Researcher: We have a target, a cyclophilin-like domain-containing protein from Alicyclobacillus, and a 65-residue minibinder as the starting template. Here are both sequences.

Target: MPRTIELGEDALTIRLSGLTSIAAFKRKIVIPYKFIANVDTAAPNLQSLIRLGGTSIGDIQDGHFWHGEDWYFLSYEHPDKVISLTLNDYYIGDRLYKVIVVGVDSHQDMKAMIEAKLDHH

Starting binder: MDEEDEREFRRLLRRLARYFDVDPEYALEVFRATGDSRTLREAFIAAFRANAERVEAFERRRRRQ

Folding the sequences together gives this model.
């Protein structure tokens, strides 16, 4: 599996592997649930984003994107089969990430499972 | 595996260090798994070179502020 989401007690972990991780410049992202404001199953409008590290070919998006003062991490092949996380005050290094979007199998089931974690947090 | 291609890939990883959050040895294992496909290796190196140039231009712009 090129991307997996693991639901821990206090944090969600996204893991990338193989060529996907190299193309996206990232292998692991740990997001405490307290930083997640919203979960969705559609990729956001990407028209104004500037890719800074990664790969973008057609509908395939992998990497780190920038707009304004905000950062975005995208890793998917199909924009309608994703988990999109809207974040509050979440930093990777010195970069403030507003949205993280990852393609996963069974994305609708994953959305429900994440929402259950957010409700209990 | 062409040692010159591996040296170039390692050089590109160093240029991208601030943004490339994958262990270099793992990245090399993945790069080596491309096998003897010249097309895939050239595409990989070209893509990373373009990324390095983009990142360096972005960093230069920010330092002028």
């Amino acid at each position: 599996m090129p991307r997996t989401i693991e639901l821990g007690e206090d944090a969600l972990t996204i893991r990338l592997s193989g060529l996907t991780s190299i193309a996206a410049f990232k292998r692991k992202i740990v997001i405490p649930y307290k930083f997640i404001a919203n979960v969705d199953t559609a990729a956001p409008n990407l028209q104004s984003l500037i890719r800074l590290g990664g790969t973008s070919i057609g509908d395939i998006q992998d990497g780190h994107f920038w707009h304004g003062e905000d950062w975005y991490f995208l890793s998917y092949e199909h924009p309608d089969k994703v988990i999109s996380l809207t974040l509050n005050d979440y930093y990777i290094g010195d970069r403030l990430y507003k949205v993280i979007v990852v393609g996963v199998d069974s994305h609708q089931d994953m959305k429900a499972m994440i929402e259950a974690k957010l409700d209990h947090h | 595996m062409d040692e010159e291609d591996e040296r170039e890939f390692r050089r590109l990883l160093r240029r991208l260090a601030r943004y490339f959050d994958v262990d270099p040895e793992y990245a090399l294992e993945v790069f080596r798994a491309t096998g003897d496909s010249r097309t895939l290796r050239e595409a990989f190196i070209a893509a990373f070179r373009a990324n390095a140039e983009r990142v360096e231009a972005f960093e230069r712009r920010r330092r002028r502020q």

What does the site on the target look like?

Modeller: It mixes greasy and charged surface. The target offers L19 and I22 on a helix, F25 on a loop, and L52, W66 and W71 on strands. Around them sit positive side chains, K26, R27, K28, R51 and R95, with E69 as an acidic exception. G18, G53 and G54 leave the target's backbone open to hydrogen bonds. The binder is three helices, and it meets this surface with the end of helix 1, the loop after it, and one side each of helices 2 and 3. Everything here is computed, poses and verdicts alike: a structure prediction model judges each interface, and no assay has tested any of it.

Researcher: Start with F9L. F9 is on helix 1 of the binder. What happens when that ring becomes a leucine?

Modeller: The variant is predicted to stabilize the complex, so L9 joins the template. Neither F9 nor L9 has a steady contact with the target, so any effect must be indirect. Elsewhere, the binder's F20 gains contacts with the target's L52 and R95, and A27 gains I22, while R54 loses its packing against R51. The contacts don't show how position 9 would cause those shifts.

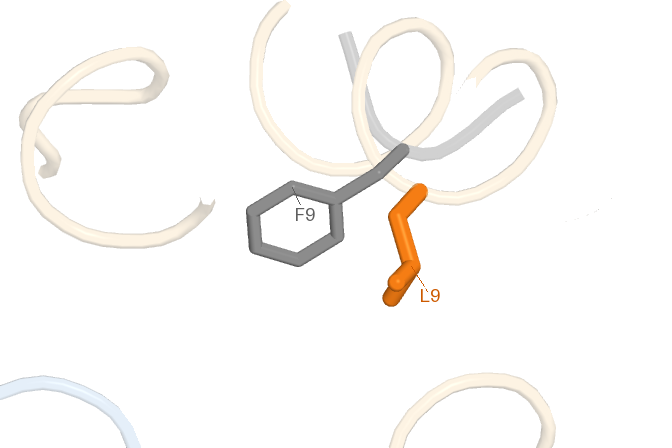
Close-up of F9L on the binder, with the old side chain in gray and the new one in orange; no target residue, which would be blue, is close enough to be drawn. These views use one predicted model apiece and draw its polar contacts as dashes; the discussion ignores those that don't recur across predictions.

Researcher: Next, F20Q, in the loop after helix 1. The template's F20 lies against the target's F25, L52, G53, H64 and R95. Can a polar amide take its place?

Modeller: Predicted affinity falls sharply, and F20 stays. The model doesn't place the Q20 variant reliably at the site, so there are no new contacts to read. The likely reason is that glutamine has no aromatic ring to cover this largely greasy patch.

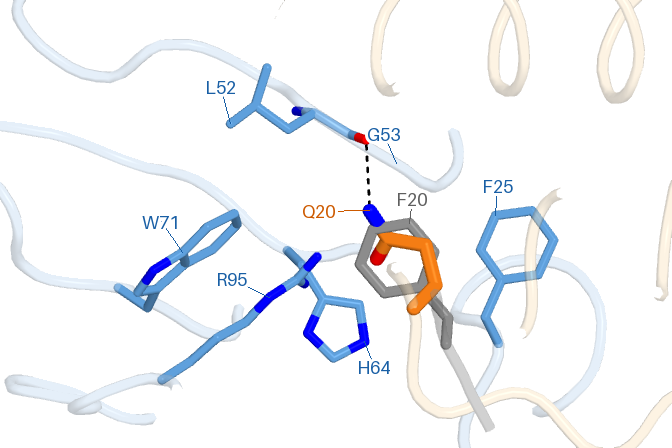
Close-up of F20Q, with the target's F25, L52, G53, H64, W71 and R95.

Researcher: Now a double variant, D21E/A47I. D21 is the loop residue paired with the target's K26, and A47 is on helix 3 with no steady contact. What do a longer acid and a larger greasy side chain do together?

Modeller: Together they are predicted to stabilize the complex, and both enter the template. E21 keeps the salt bridge to K26 and still rests against it, so the charge pairing survives the extra length. I47 only grazes the target's G54 and T55. On the other side, the binder's F31 loses I22. The gain can't be assigned to either substitution, because they are tested only as a pair.

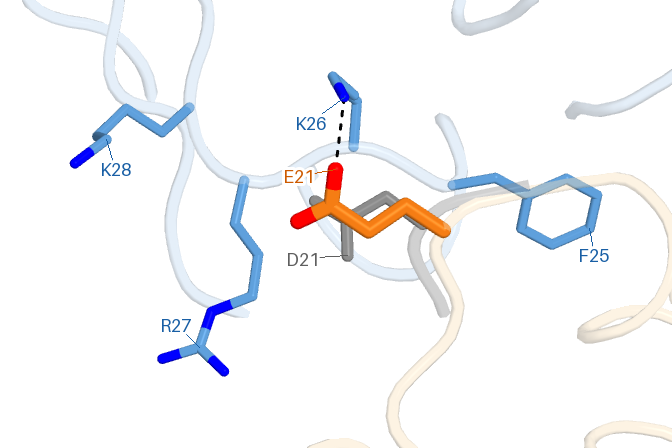
Close-up of D21E, with the target's F25, K26, R27 and K28.

Researcher: Then Y26H/R54Q. Y26, on helix 2, hydrogen-bonds through its side chain to the backbone of the target's G18 and packs against R27. R54, on helix 3, lies against R51, positive beside positive. Does the pair of changes help?

Modeller: No, this variant is predicted to destabilize the complex strongly, and neither change is kept. H26 loses the bond to G18 and keeps only a marginal contact with R27. Q54 does find new partners, with hydrogen bonds to the target's W66 from both its backbone and its side chain, and the like-charge contact is gone. The binder's N51 also loses G54. The loss at position 26 may outweigh the gain at 54, but the pair doesn't separate them.

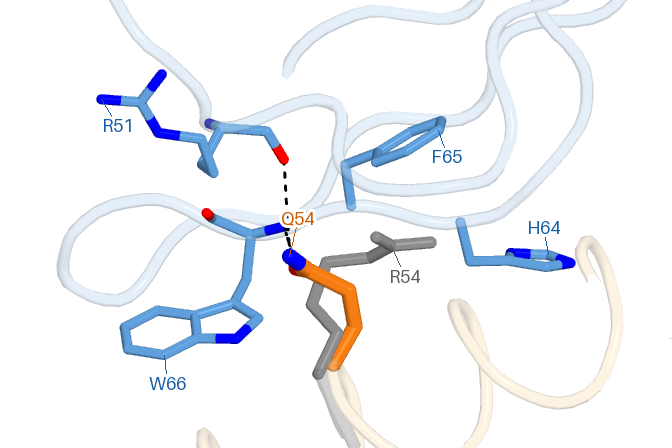
Close-up of R54Q, with the old binder laid onto the new pose and the target's R51, H64, F65 and W66 drawn.

Researcher: What about reversing the charge at that position, in T34F/R54E? T34 is on helix 2, against the target's L19.

Modeller: Predicted affinity falls, though less steeply than for the previous pair, and the template is unchanged. F34 has no steady contact, so the touch on L19 is lost. E54 has the charge to pair with R51, yet it makes only faint contact with R51 and L52, and no salt bridge appears. Y26 also loses its bond to G18's backbone and its packing on R27, and V30 loses G18. Which substitution causes this remains open.

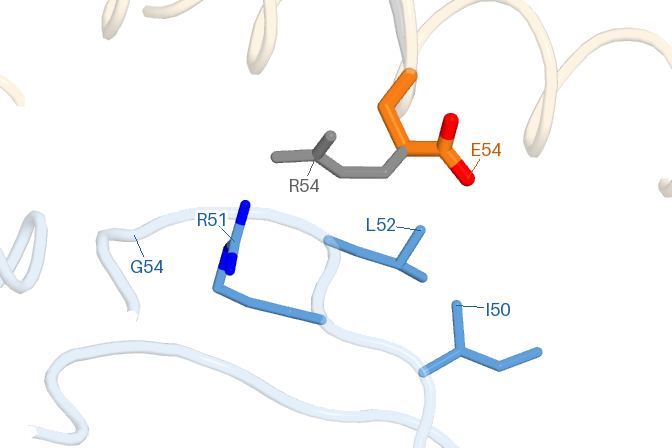
Close-up of R54E, with the target's I50, R51, L52 and G54.

Researcher: F20Q comes up again, this time with E21 and I47 in the template. Does the new background change the answer?

Modeller: It doesn't: the complex is again predicted to be strongly destabilized, and F20 remains. The phenylalanine's contacts, F25, L52, G53, H64 and R95, are the same as before, and Q20 again leaves the model without a trustworthy placement. The same inference holds, that an amide can't replace the aromatic surface.

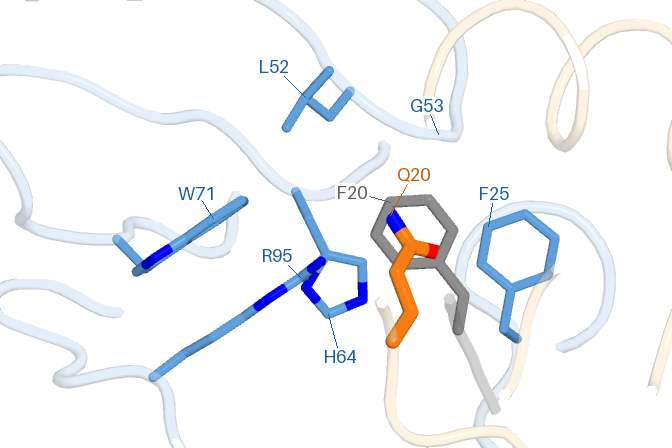
Close-up of F20Q on the later template, with the target's F25, L52, G53, H64, W71 and R95.

Researcher: Suppose position 20 keeps a ring and gains a hydroxyl. The variant is F20Y/F31L, and F31 is the helix 2 residue against the target's L19.

Modeller: This pair is predicted to stabilize the complex, and both substitutions move into the template. Y20 still packs against F25, G53 and H64, and its side chain now hydrogen-bonds to the backbone of L52 and G53. Tyrosine plausibly suits the spot because it keeps the aromatic face and adds a polar group. L31 is a lighter presence, just brushing L19, and the binder's F44 loses A23. Since the changes come together, the credit can't be given to Y20 alone.

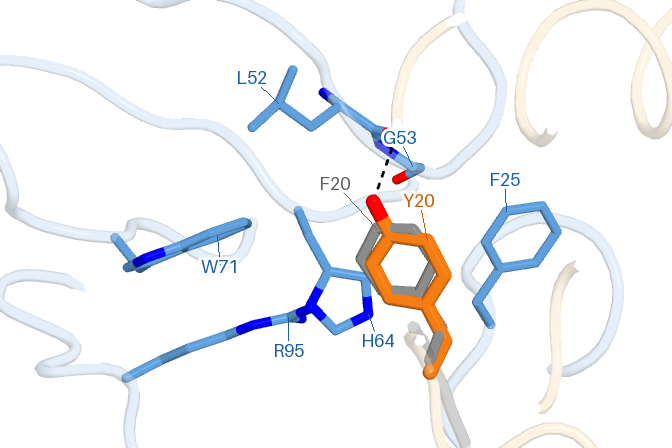
Close-up of F20Y, with the target's F25, L52, G53, H64, W71 and R95.

Researcher: Let's go to helix 3 with F48A/N51S. F48 packs on the target's I22 and F25. N51 touches F25, G53 and G54, and its side chain bonds to G54's backbone. How much can be trimmed there?

Modeller: Not this much, by the prediction: affinity falls heavily, and F48 and N51 both stay. With A48 and S51 the model no longer settles on a dependable arrangement at the site. Both replacements are smaller, so lost contact is a reasonable explanation, but this variant can't say which residue matters more.

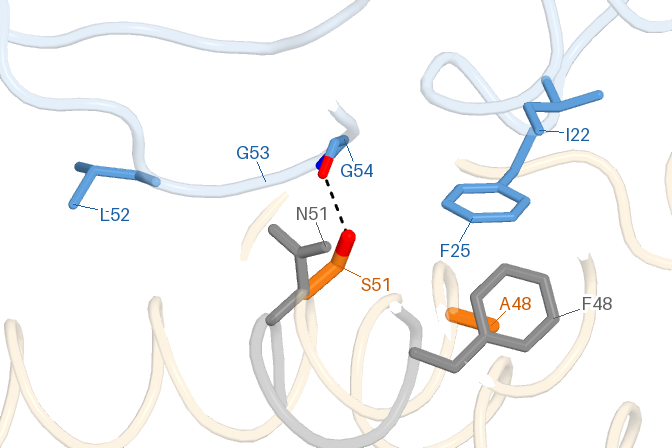
Close-up of F48A and N51S, with the target's I22, F25, L52, G53 and G54.

Researcher: T34K takes position 34 by itself. Does a long, positive side chain fit beside L19?

Modeller: It makes essentially no difference to predicted affinity, so the template keeps T34. K34 still packs against L19, perhaps through the greasy part of its chain, and F44 regains A23. Nothing in the contacts argues strongly either way.

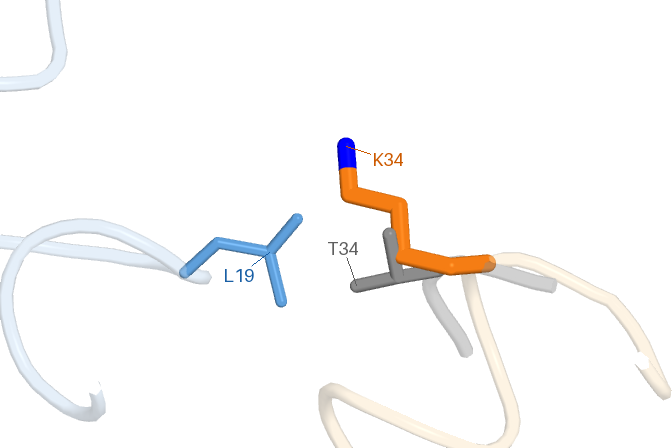
Close-up of T34K, with the target's L19.

Researcher: And F48D, which puts a negative charge where F48 meets I22 and F25?

Modeller: The complex is predicted to be strongly destabilized, and F48 is retained. D48 yields no reliable placement on the target. A small charged side chain is a poor match for two greasy partners, which is the probable reason. Here position 48 changes alone, so the loss belongs to it.

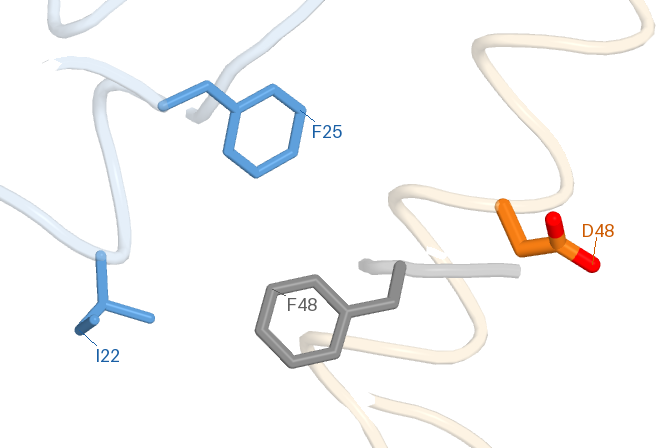
Close-up of F48D, with the variant laid onto the earlier design's pose and the target's I22 and F25 drawn.

Researcher: Back to helix 2, with A27S. A27 sits against the target's I22. What does a small hydroxyl do there?

Modeller: Predicted affinity rises, and S27 becomes part of the template. S27 keeps the contact with I22. Around it, Y26 gains a hydrogen bond to the target's S21, L31 gains I22 and L40 gains L19, while F48 gives up I22 but holds F25. Serine is barely larger than alanine, so it plausibly fits without crowding. Why the neighbours improve isn't clear from the contacts.

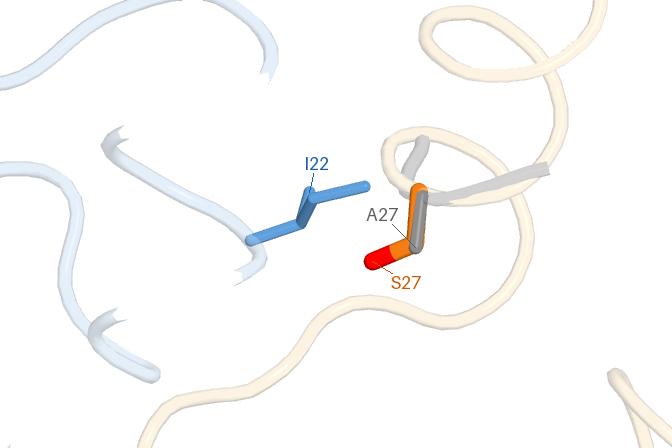
Close-up of A27S, with the target's I22.

Researcher: V55I adds a little greasy bulk on helix 3, where V55 only skims the target's L52. Is there room to gain?

Modeller: Predicted affinity holds steady, so V55 stays. I55 does pack properly on L52, and F48 recovers I22. Against that, Y26 loses its bond to G18's backbone, and S27 and L31 both lose I22. The gains and losses may simply cancel.

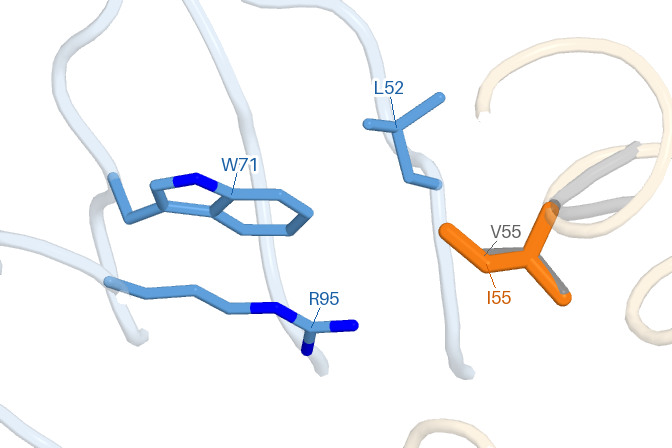
Close-up of V55I, with the target's L52, W71 and R95.

Researcher: Further along helix 3, F58I. F58 packs against the target's L52, W66 and W71. Is a greasy side chain enough, or does it need the ring?

Modeller: The ring appears to matter, since this variant is predicted to destabilize the complex strongly, and F58 remains. I58 still reaches L52 but loses both tryptophans. New contacts elsewhere, including side-chain bonds from N51 to the backbone of G53 and from R54 to the backbone of R51, don't make up for it. The likely cause is that isoleucine lacks the flat aromatic surface that lies against W66 and W71.

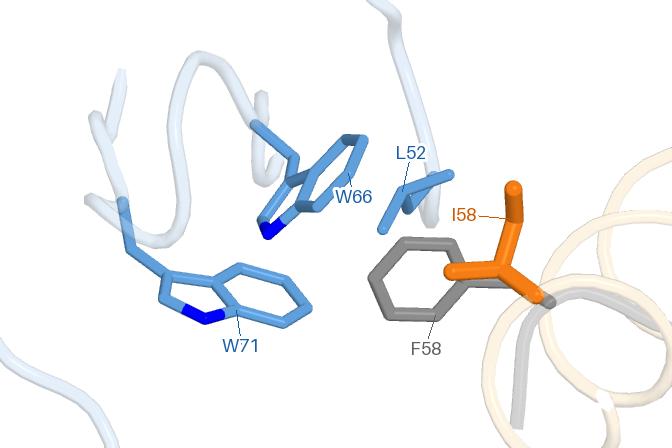
Close-up of F58I, with the target's L52, W66 and W71.

Researcher: The same question applies to F48I. In the present template F48 packs on F25. Does isoleucine do better than alanine or aspartate?

Modeller: Not in any useful way: predicted affinity still falls a long way, and F48 stays. I48 loses F25 and only just reaches I22. Y26 also loses S21 and I22, and L40 loses L19, while a new salt bridge between the binder's D23 and the target's R27 doesn't compensate. Alanine, aspartate and isoleucine all lack the ring that meets F25, which is the simplest reading of all three.

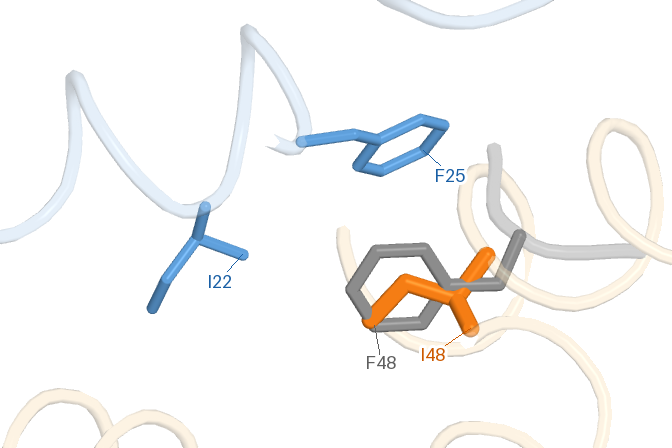
Close-up of F48I, with the target's I22 and F25.

Researcher: E21Y swaps the loop's acid for an aromatic. E21 has its salt bridge to K26. Can a ring pay for the lost charge?

Modeller: It seems not, as the complex is predicted to be destabilized, and E21 is kept. Y21 turns to the target's I92 and no longer pairs with K26. Y26 loses its bond to G18's backbone too, and L31 and L40 lose I22 and L19. Losing the one negative charge opposite K26 is a sensible explanation, though those other losses may contribute.

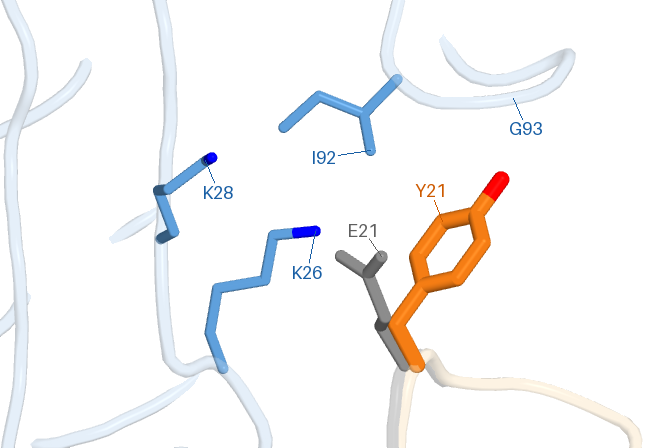
Close-up of E21Y, with the target's K26, K28, I92 and G93.

Researcher: L16Y is on helix 1, where L16 packs on the target's F25. Does an aromatic pair work better?

Modeller: Predicted affinity drops steeply, and L16 stays. The contacts explain this poorly: Y16 still packs on F25, and two salt bridges appear, D23 to R27 and E59 to R95. The losses are elsewhere, with Y26 dropping S21 and I22, and N51 dropping G54. Tyrosine's extra bulk may disturb the fit, but that is a tentative inference.

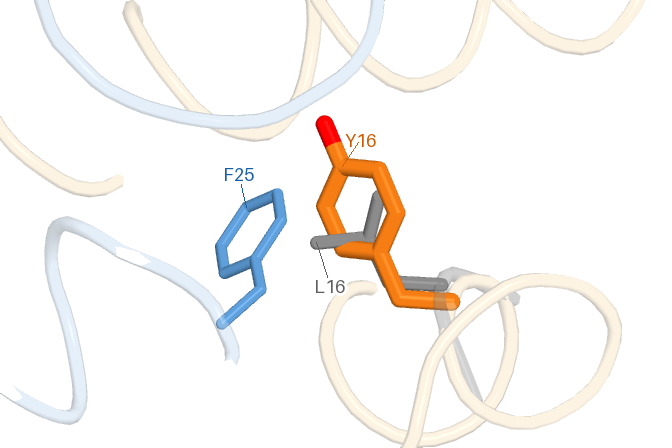
Close-up of L16Y, with the target's F25.

Researcher: So where does the template end up?

Modeller: The best design is the one carrying F9L, F20Y, D21E, A27S, F31L and A47I. It is predicted to bind far more strongly than the starting binder, with a confidently modelled interface. Whether it binds in reality is unknown.

Final binder: MDEEDERELRRLLRRLARYYEVDPEYSLEVLRATGDSRTLREAFIAIFRANAERVEAFERRRRRQ

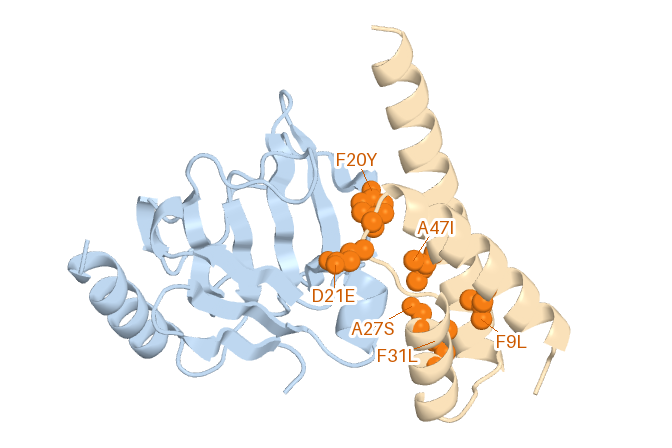
The whole final complex, with the target in pale blue, the binder in pale orange, and the side chains that differ from the start as orange spheres.

Researcher: What does this target want from a binder, then?

Modeller: The predictions favor aromatic side chains at three binder positions. F48 meets the target's F25, and alanine, aspartate and isoleucine all fare far worse there, though alanine is tried only alongside N51S. F58 covers L52, W66 and W71, and isoleucine can't hold the tryptophans. Position 20 needs a ring over F25, G53 and H64: glutamine fails twice, while tyrosine does well in a pair with F31L and adds bonds to the backbone of L52 and G53.

Beside that ring, position 21 favors an acid to pair with K26. Glutamate keeps the bridge that aspartate makes, and tyrosine gives it up. At position 16, leucine against F25 is preferred to tyrosine. Position 27 suits something small against I22, with serine ahead of alanine.

Other positions carry more doubt. Y26 reaches G18's backbone and S21, and N51 reaches G54's backbone; both look worth keeping, but each is changed only within a losing pair. R54 sits near the like-charged R51, yet neither glutamine nor glutamate is tested there alone. Positions 34 and 55 look tolerant of lysine and isoleucine respectively. What the predictions most clearly advise against is putting small, polar or charged side chains where an aromatic ring covers the target's greasy surface.